# Design review: a nanobody against a DUF2147 domain-containing protein

The site on this DUF2147 domain-containing protein from Acidocella sp. poses a problem of mixed chemistry. Its strands and loops present proline, aliphatic and tryptophan side chains close to acidic residues and arginines. A binder has to cover the nonpolar surface while leaving the charged groups either paired or in contact with water.

Target sequence: MRRNGYLALLFGALLFAPLTPAHATPSTVAASGQMMDEPPIGRWMTPDRDAVIQIAPCGTELCGQIVGMVLQPTDPVPRDWTGASLCGLTIIHAAAEREGDGRVLWRGSIINPHDGAAYHAQLTVGADHRLHLRGYVALPVFGLTQRWTAYNGPDATMDCRLSPTPRPMMTSASS

Starting nanobody: EVQLVESGGGVVQPGGSLRLSCVASRIILSKSYMAWYRQTPGNQRDWLATIFPGDLTTYADSVKGRFTVSRDNAKNTVYLQMNSLRPEDTALYYCRDYNYDYWGQGTLVTVSS

Co-folded model of the target and the binder:
């Protein structure tokens, strides 16, 4: 009889790994204006709601600059690992790459401005109108994905200050 | 100053075609990222298509195969060819320049149901 313990292990690994998180819910995509190939251009608020990054053309690539930081009135403007102001620092570089399925992915790098560490980055705009940023060191599968929201609030001060609270509630996403 | 002026909107029957134009002033179109958006009342502007320097084009899934973005650098004009129009394509259509973050005034497209 050709019954192996390997089949049980393969079934066990298969049941644990691929079926639970990755295949949860495909369905609720009924958006007015959902985009996967939209360029990630605009002003984006980080998930912790502490910074606004402007992504814009820089030659044939896109660059992301820090244009706002949420600071208490008494906080100094943060400085990078070299002692320069974070205000206006370019932390993202990305270029369009066409994938084998014809979709476009924005790939490049992101810098942690506090310690100068650079990570590979993949950027897309999801149907949720958010920027999906995946940062990783070696392989994308080991990366961390953040979702940044469109920022339509007032401009920061000349030194990139934004009020901590209340945030402008009158601005809508993208318009 | 930079100006984008859309034209070519109008009333069309379902299944019909329209070509929108966006004439740009005081920008070098061949070096610009240009896009088309549309907006229905009470909703956000929806991205439709982008044309990049070097003429790479990308499309929203909702319009892929029906809409084509192109440009004529000699005329400093971006086009949106819209085929197989449907009532849900009724909207105000905008041209956008990403390099200067400028929007046109929009042109209305009405697809009669």
């Amino acid at each position: 009889m050709r019954r192996n313990g390997y089949l049980a292990l393969l079934f066990g690994a298969l049941l644990f790994a691929p079926l639970t998180p990755a295949h949860a819910t495909p369905s609720t995509v009924a958006a007015s204006g959902q985009m996967m190939d939209e360029p990630p251009i605009g002003r984006w608020m980080t998930p912790d709601r502490d910074a606004v990054i402007q992504i814009a053309p820089c030659g044939t690539e896109l660059c992301g600059q820090i244009v706002g930081m949420v600071l208490q009135p008494t906080d100094p403007v943060p400085r990078d690992w070299t002692g320069a102001s974070l205000c206006g620092l370019t932390i993202i570089h990305a270029a369009a790459e066409r994938e084998g399925d014809g979709r476009v992915l924005w790939r490049g790098s992101i810098i942690n401005p506090h310690d100068g560490a650079a990570y590979h980055a993949q950027l897309t705009v999801g149907a949720d109108h958010r920027l999906h940023l995946r940062g990783y060191v070696a392989l994308p599968v080991f990366g961390l994905t953040q979702r940044w929201t469109a920022y339509n609030g007032p401009d920061a001060t000349m030194d990139c200050r934004l009020s901590p609270t209340p945030r402008p509630m009158m601005t809508s996403a993208s318009s | 100053e930079v100006q984008l002026v859309e034209s070519g909107g109008g009333v069309v029957q379902p299944g019909g075609s329209l070509r929108l134009s966006c004439v740009a002033s005081r920008i070098i179109l061949s070096k610009s990222y240009m896009a088309w958006y549309r907006q229905t009342p009470g909703n956000q502007r929806d991205w439709l298509a982008t044309i990049f320097p070097g003429d790479l084009t990308t499309y929203a899934d909702s319009v892929k195969g029906r809409f084509t973005v192109s440009r004529d650098n000699a005329k400093n004009t971006v086009y949106l060819q819209m085929n197989s129009l449907r009532p849900e394509d009724t909207a105000l259509y905008y041209c956008r320049d990403y390099n200067y973050d400028y929007w046109g005034q929009g042109t209305l497209v009405t697809v009669s149901s």

All structures here are predicted, and each effect is computed from the modelled interface rather than measured. Residues are numbered sequentially along each chain, with no antibody numbering scheme.

At the start, the binder's Tyr33 lies against target Ile41, Pro57 and Leu62, with binder Tyr98 and Asn99 on the same patch. Binder Trp47, Thr50 and Phe52 gather around target Pro39, and Phe52 also reaches target Trp106. Framework residues Asp61 and Lys64 form salt bridges with target Arg103 and Asp37, respectively. Each mutant is made from, and compared with, the best design so far, called the reference.

1. Tyr98 to Trp, in CDR3, ranks far worse. The tyrosine rests on target Ile41, whereas the mutant cannot be placed on the target with any confidence. The larger indole may not fit, but there are no reliable new contacts to confirm this. Tyr98 stays.

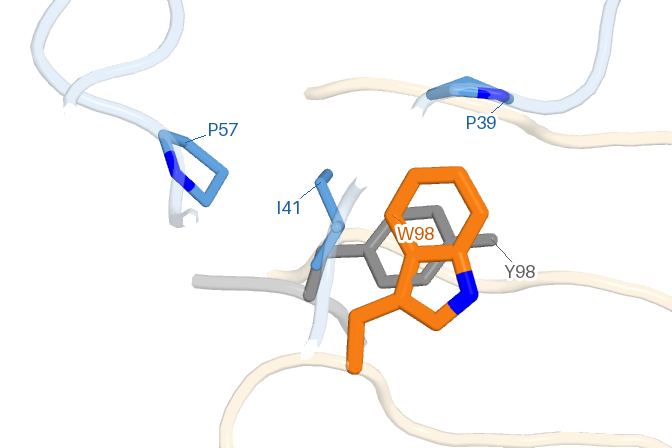
Tyr98 to Trp, with the old side chain in gray, the new one in orange, and target Pro39, Ile41 and Pro57 in blue. Only one of the repeated predictions is pictured each time, with dashes for its possible hydrogen bonds; the description keeps to bonds found in a majority of the models.

2. Gly54 to Thr, in CDR2, is a predicted gain. Glycine has no consistent partner, while threonine supplies a side chain that meets target Thr60. Nearby, binder Phe52 trades target Pro39 for Ala96. The added packing against a target loop plausibly explains the gain, and this mutant becomes the reference.

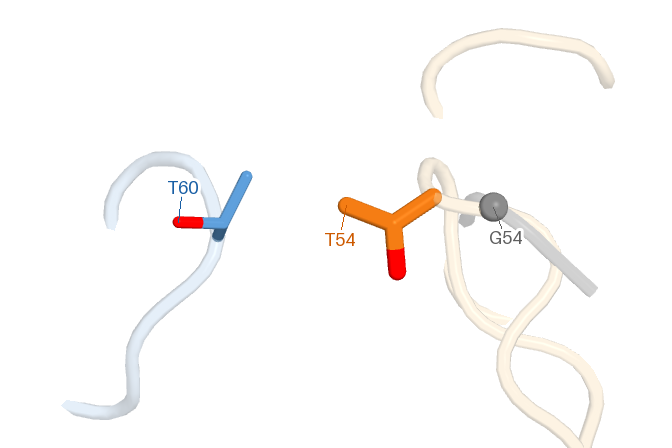
Gly54 to Thr, shown with target Thr60.

3. Ile28 to Thr and Tyr33 to Phe, both in CDR1, together rank better. Position 28 makes no lasting contact in either form. At 33, removing the hydroxyl gives up a hydrogen bond to the backbone of target Thr60, but the ring keeps Pro57 and Leu62 and now lies against Thr60 and Trp106 too. A plain phenyl ring may suit this largely nonpolar patch, although the two replacements cannot be credited separately. Both enter the reference.

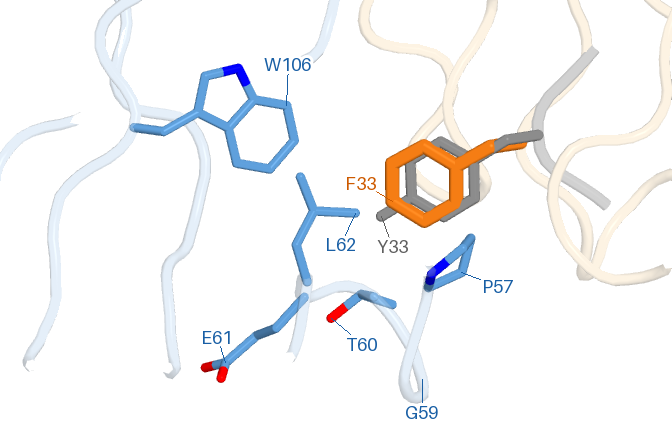
Tyr33 to Phe, with target residues including Pro57, Thr60, Leu62 and Trp106.

4. Leu56 to Pro, in CDR2, is expected to hurt. Leucine grazes target Ala96 and Arg98, and proline keeps only the light contact with Arg98, while binder Tyr98 picks up target Pro39. So little contact is lost that proline's restriction of the backbone may be the likelier cause. Leu56 is retained.

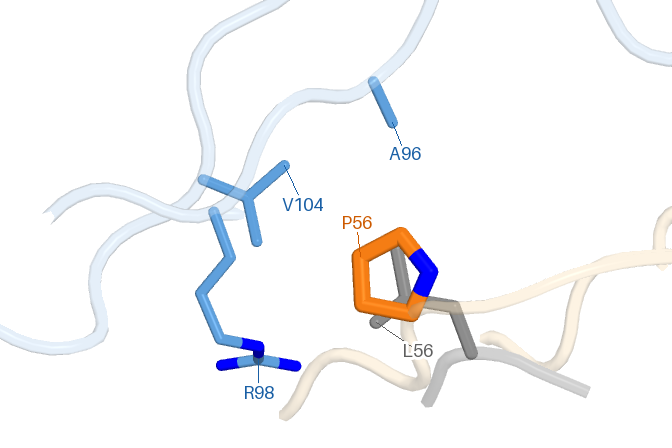
Leu56 to Pro, near target Ala96, Arg98 and Val104.

5. Asn99 to Tyr, in CDR3, gives a large predicted loss. Asparagine sits against target Pro57, but tyrosine finds no stable partner. Elsewhere, binder Phe33 leaves target Thr60, binder Phe52 leaves target Ala96, and binder Thr58 loses its hydrogen bond to the backbone of target Asp37. A new hydrogen bond from binder Tyr37 to target Glu38 does not compensate. The bulky ring seems to disturb the wider fit, and it is dropped.

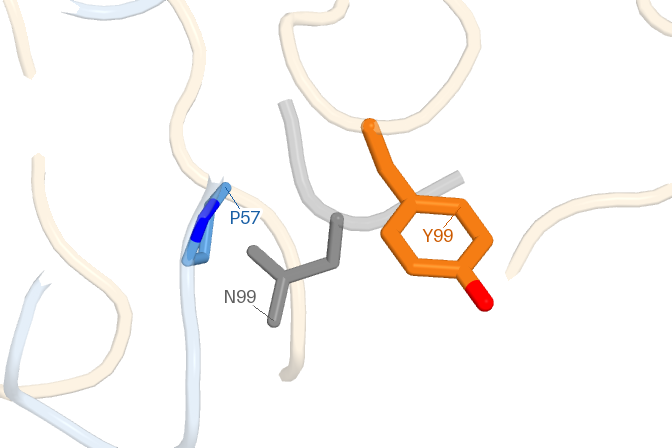
Asn99 to Tyr, shown with target Pro57.

6. Asn99 to Trp ranks far below the reference. Tryptophan lies on target Pro57 as asparagine does, so the contacts do not explain the result. Taken with the tyrosine mutant, it suggests that this CDR3 position accommodates large aromatic groups poorly. The reference is unchanged.

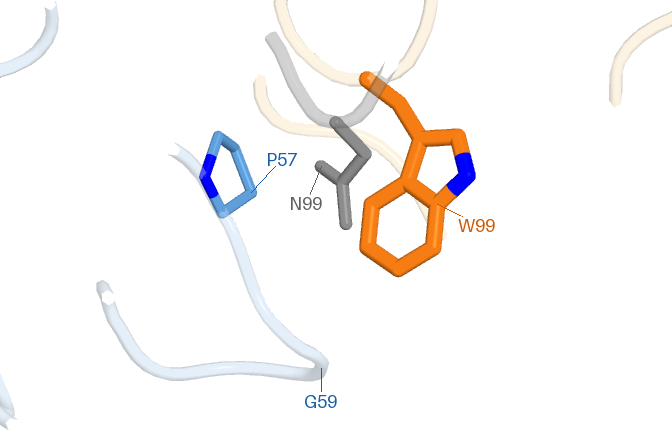
Asn99 to Trp, with target Pro57 and Gly59.

7. Asn99 to Gly ranks worse, though by less than the aromatic replacements. Without a side chain, the residue only brushes target Pro57. That lighter contact need not be the cause, since glycine may also make CDR3 more flexible. Asn99 remains.

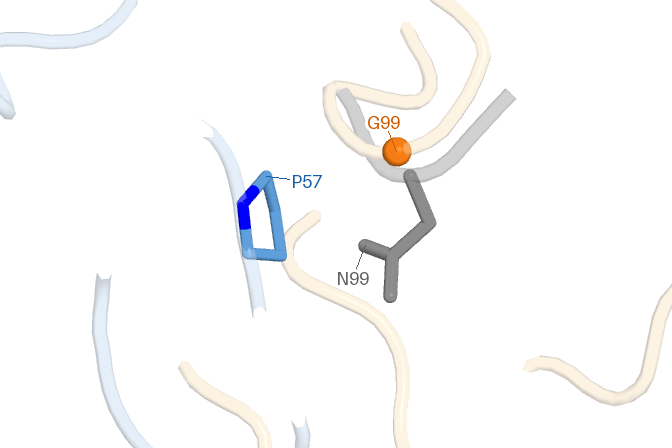
Asn99 to Gly, shown with target Pro57.

8. Phe52 to Tyr, in CDR2, leaves the ranking about level. The ring keeps target Ala96 and Trp106 but releases Pro39, which binder Tyr98 takes up. Binder Tyr37 gains a hydrogen bond to target Glu38, while binder Phe33 loses target Leu62 and binder Lys64 loses its salt bridge to target Asp37. These shifts may cancel out, and the replacement is not kept.

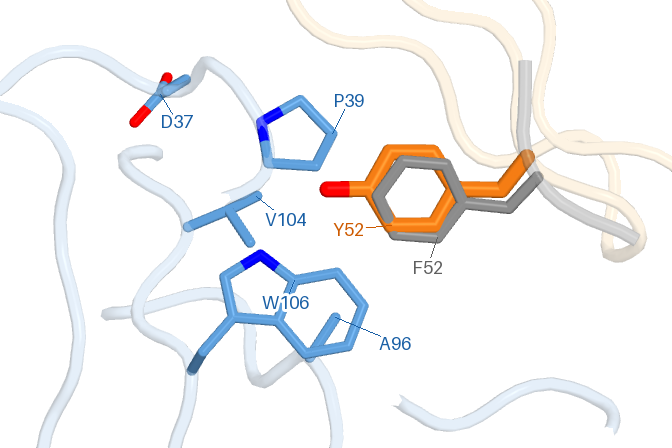
Phe52 to Tyr, with target residues including Pro39, Ala96 and Trp106.

9. Tyr59 to Gln in CDR2, combined with Tyr98 to Ser in CDR3, is a predicted loss. Position 59 skims target Asp37 both before and after. Tyr98 covers target Ile41 and Pro57, which the short serine scarcely reaches. Reduced nonpolar packing is a reasonable explanation, but an effect of Gln59 cannot be excluded. Both tyrosines stay.

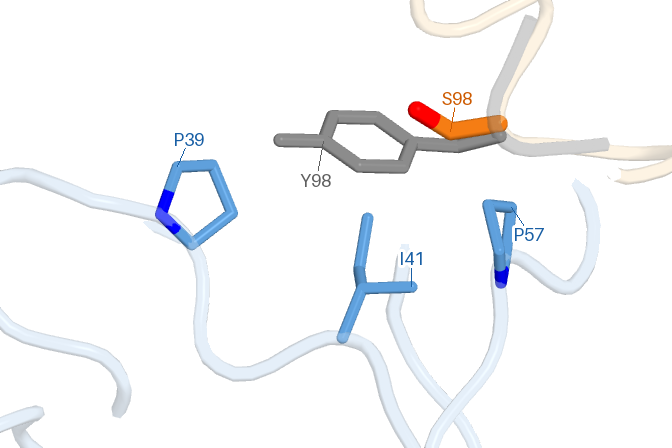
Tyr98 to Ser, with target Pro39, Ile41 and Pro57.

10. Asp55 to Gly, in CDR2, makes no appreciable difference to the ranking. Neither residue engages the target consistently, which suggests that this carboxylate contributes little to the interface. The reference keeps Asp55.

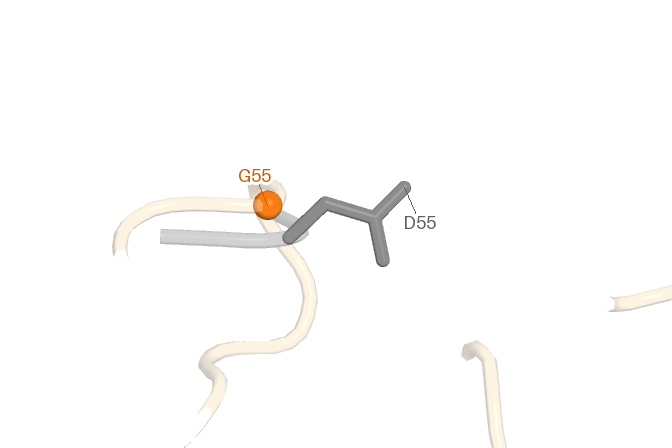
Asp55 to Gly, with no target residue close enough to be drawn.

11. Phe52 to Leu is expected to help. Phenylalanine contacts target Pro39, Ala96 and Trp106, whereas leucine keeps only Trp106, and binder Phe33 adds target Glu61. The gain therefore comes with less contact at the replaced CDR2 position. One possible reading is that a smaller nonpolar side chain lets Phe33 settle more favorably. This mutant is the new reference.

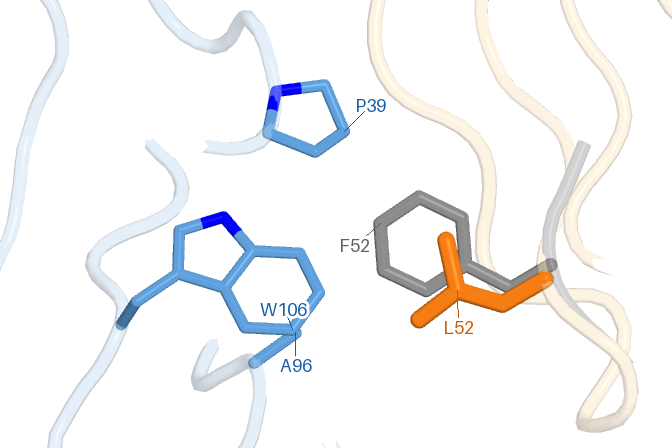
Phe52 to Leu, with target Pro39, Ala96 and Trp106.

12. Ser30 to Gly, in CDR1, ranks about the same. The position has no persistent target contact with either residue, so removing the side chain apparently costs the interface little. Ser30 is left in place.

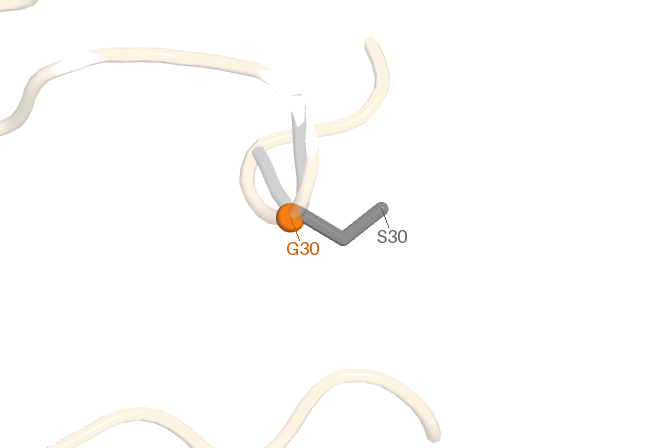
Ser30 to Gly, with no target residue near enough to appear.

13. Phe33 to Ile, in CDR1, is a large predicted loss. The ring spans target Pro57, Thr60, Glu61, Leu62 and Trp106, and isoleucine holds only Pro57. Binder Thr58 also loses its hydrogen bond to the backbone of target Asp37, though binder Tyr98 gains target Pro39. Hydrophobicity alone appears insufficient here, as a short, branched side chain lacks the ring's reach and flat face. Phe33 is retained.

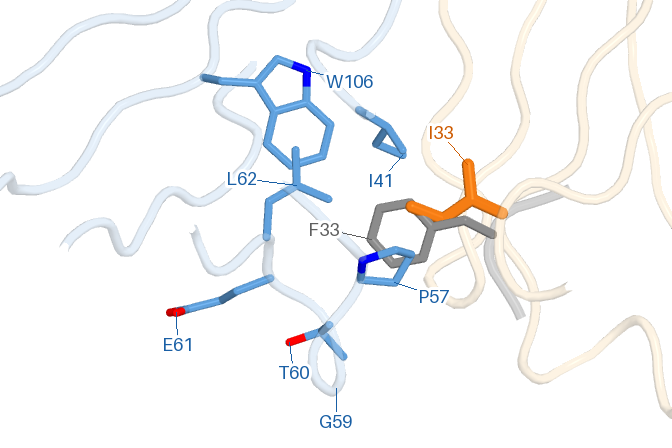
Phe33 to Ile, with target residues including Pro57, Thr60, Glu61, Leu62 and Trp106.

14. Thr58 to Leu, in CDR2, is predicted to be roughly neutral. Both residues lie against target Asp37 and Val104. Leucine adds target Pro39 but gives up the hydrogen bond to the Asp37 backbone, and binder Asp61 loses its salt bridge to target Arg103. Extra packing may offset the lost polar interactions. Thr58 stays.

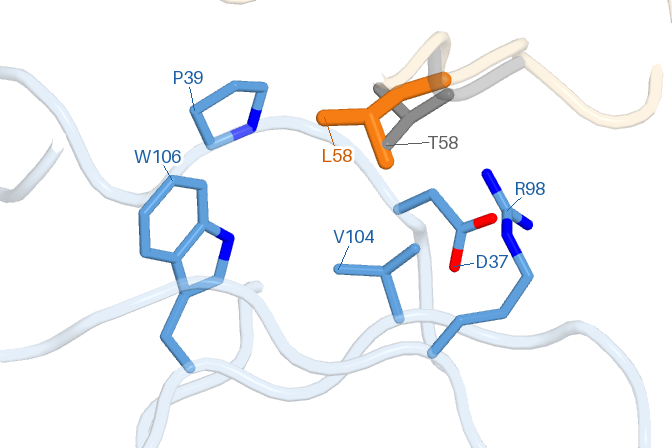
Thr58 to Leu, with target residues including Asp37, Pro39 and Val104.

15. Asn99 to Thr, in CDR3, ranks about level with the reference. Threonine makes only glancing contact with target Pro57, as glycine does, yet avoids glycine's penalty. Having a modest side chain may thus matter more than close packing on the proline. The replacement is not carried forward.

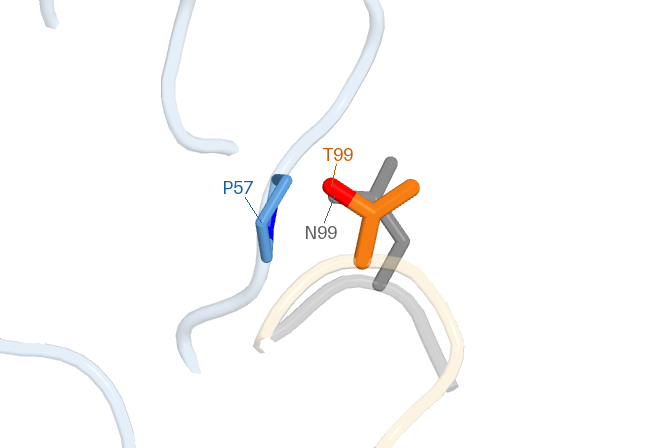
Asn99 to Thr, shown with target Pro57.

16. Phe33 to Ile in CDR1, together with Leu56 to Tyr in CDR2, ranks far worse. Isoleucine makes only faint contacts around the nonpolar patch, and position 56 switches from target Ala96 to Arg98. Binder Leu52 and Thr54 lose target Trp106 and Thr60, respectively, and binder Thr57 loses its backbone hydrogen bond to target Arg98. New contacts from binder Tyr37 to target Glu38 and binder Tyr98 to target Pro39 do not make up for this. Ile33 alone gives a large loss in mutant 13, so Tyr56 fails to rescue it, but its own effect is unknown. Neither is kept.

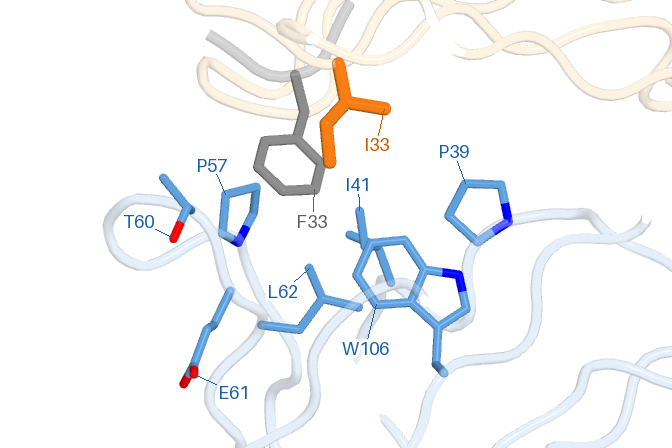
Phe33 to Ile in the double mutant, with target residues including Pro39, Ile41, Pro57, Leu62 and Trp106.

The best design overall is mutant 11, which carries Ile28 to Thr, Tyr33 to Phe, Phe52 to Leu and Gly54 to Thr. It ranks far better than the start, and its interface is predicted with confidence.

Final nanobody: EVQLVESGGGVVQPGGSLRLSCVASRITLSKSFMAWYRQTPGNQRDWLATILPTDLTTYADSVKGRFTVSRDNAKNTVYLQMNSLRPEDTALYYCRDYNYDYWGQGTLVTVSS

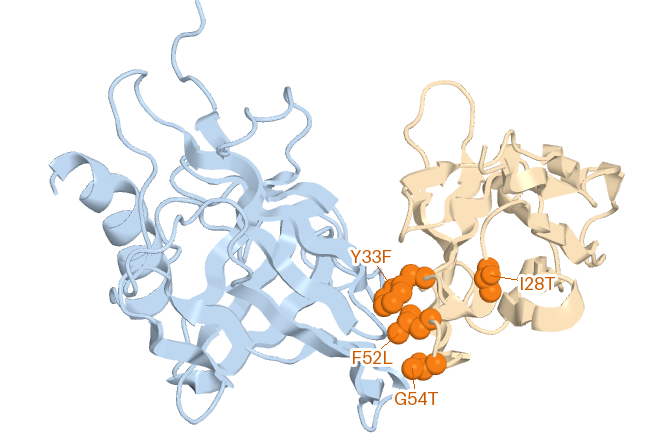
The final complex, with the target in pale blue, the binder in pale orange, and side chains that differ from the start as orange spheres.

For this target, the predictions favor a phenyl ring at binder position 33, spread across the patch around target Pro57, Leu62 and Trp106. In CDR2, they prefer leucine to an aromatic residue at 52, against target Trp106, and threonine to glycine at 54, against target Thr60. In CDR3, they favor tyrosine at 98, over target Ile41 and Pro57, and a small polar residue such as asparagine or threonine at 99.

The best model also retains binder Trp47 and Thr50 on target Pro39, the hydrogen bonds of binder Thr57 and Thr58, and the framework salt bridges. Of these positions only 58 is varied, and it tolerates leucine. Binder positions 30 and 55 accept glycine with little effect. The replacements to avoid, as predicted, are isoleucine at 33, proline at 56, tryptophan and possibly serine at 98, and glycine or a large aromatic residue at 99.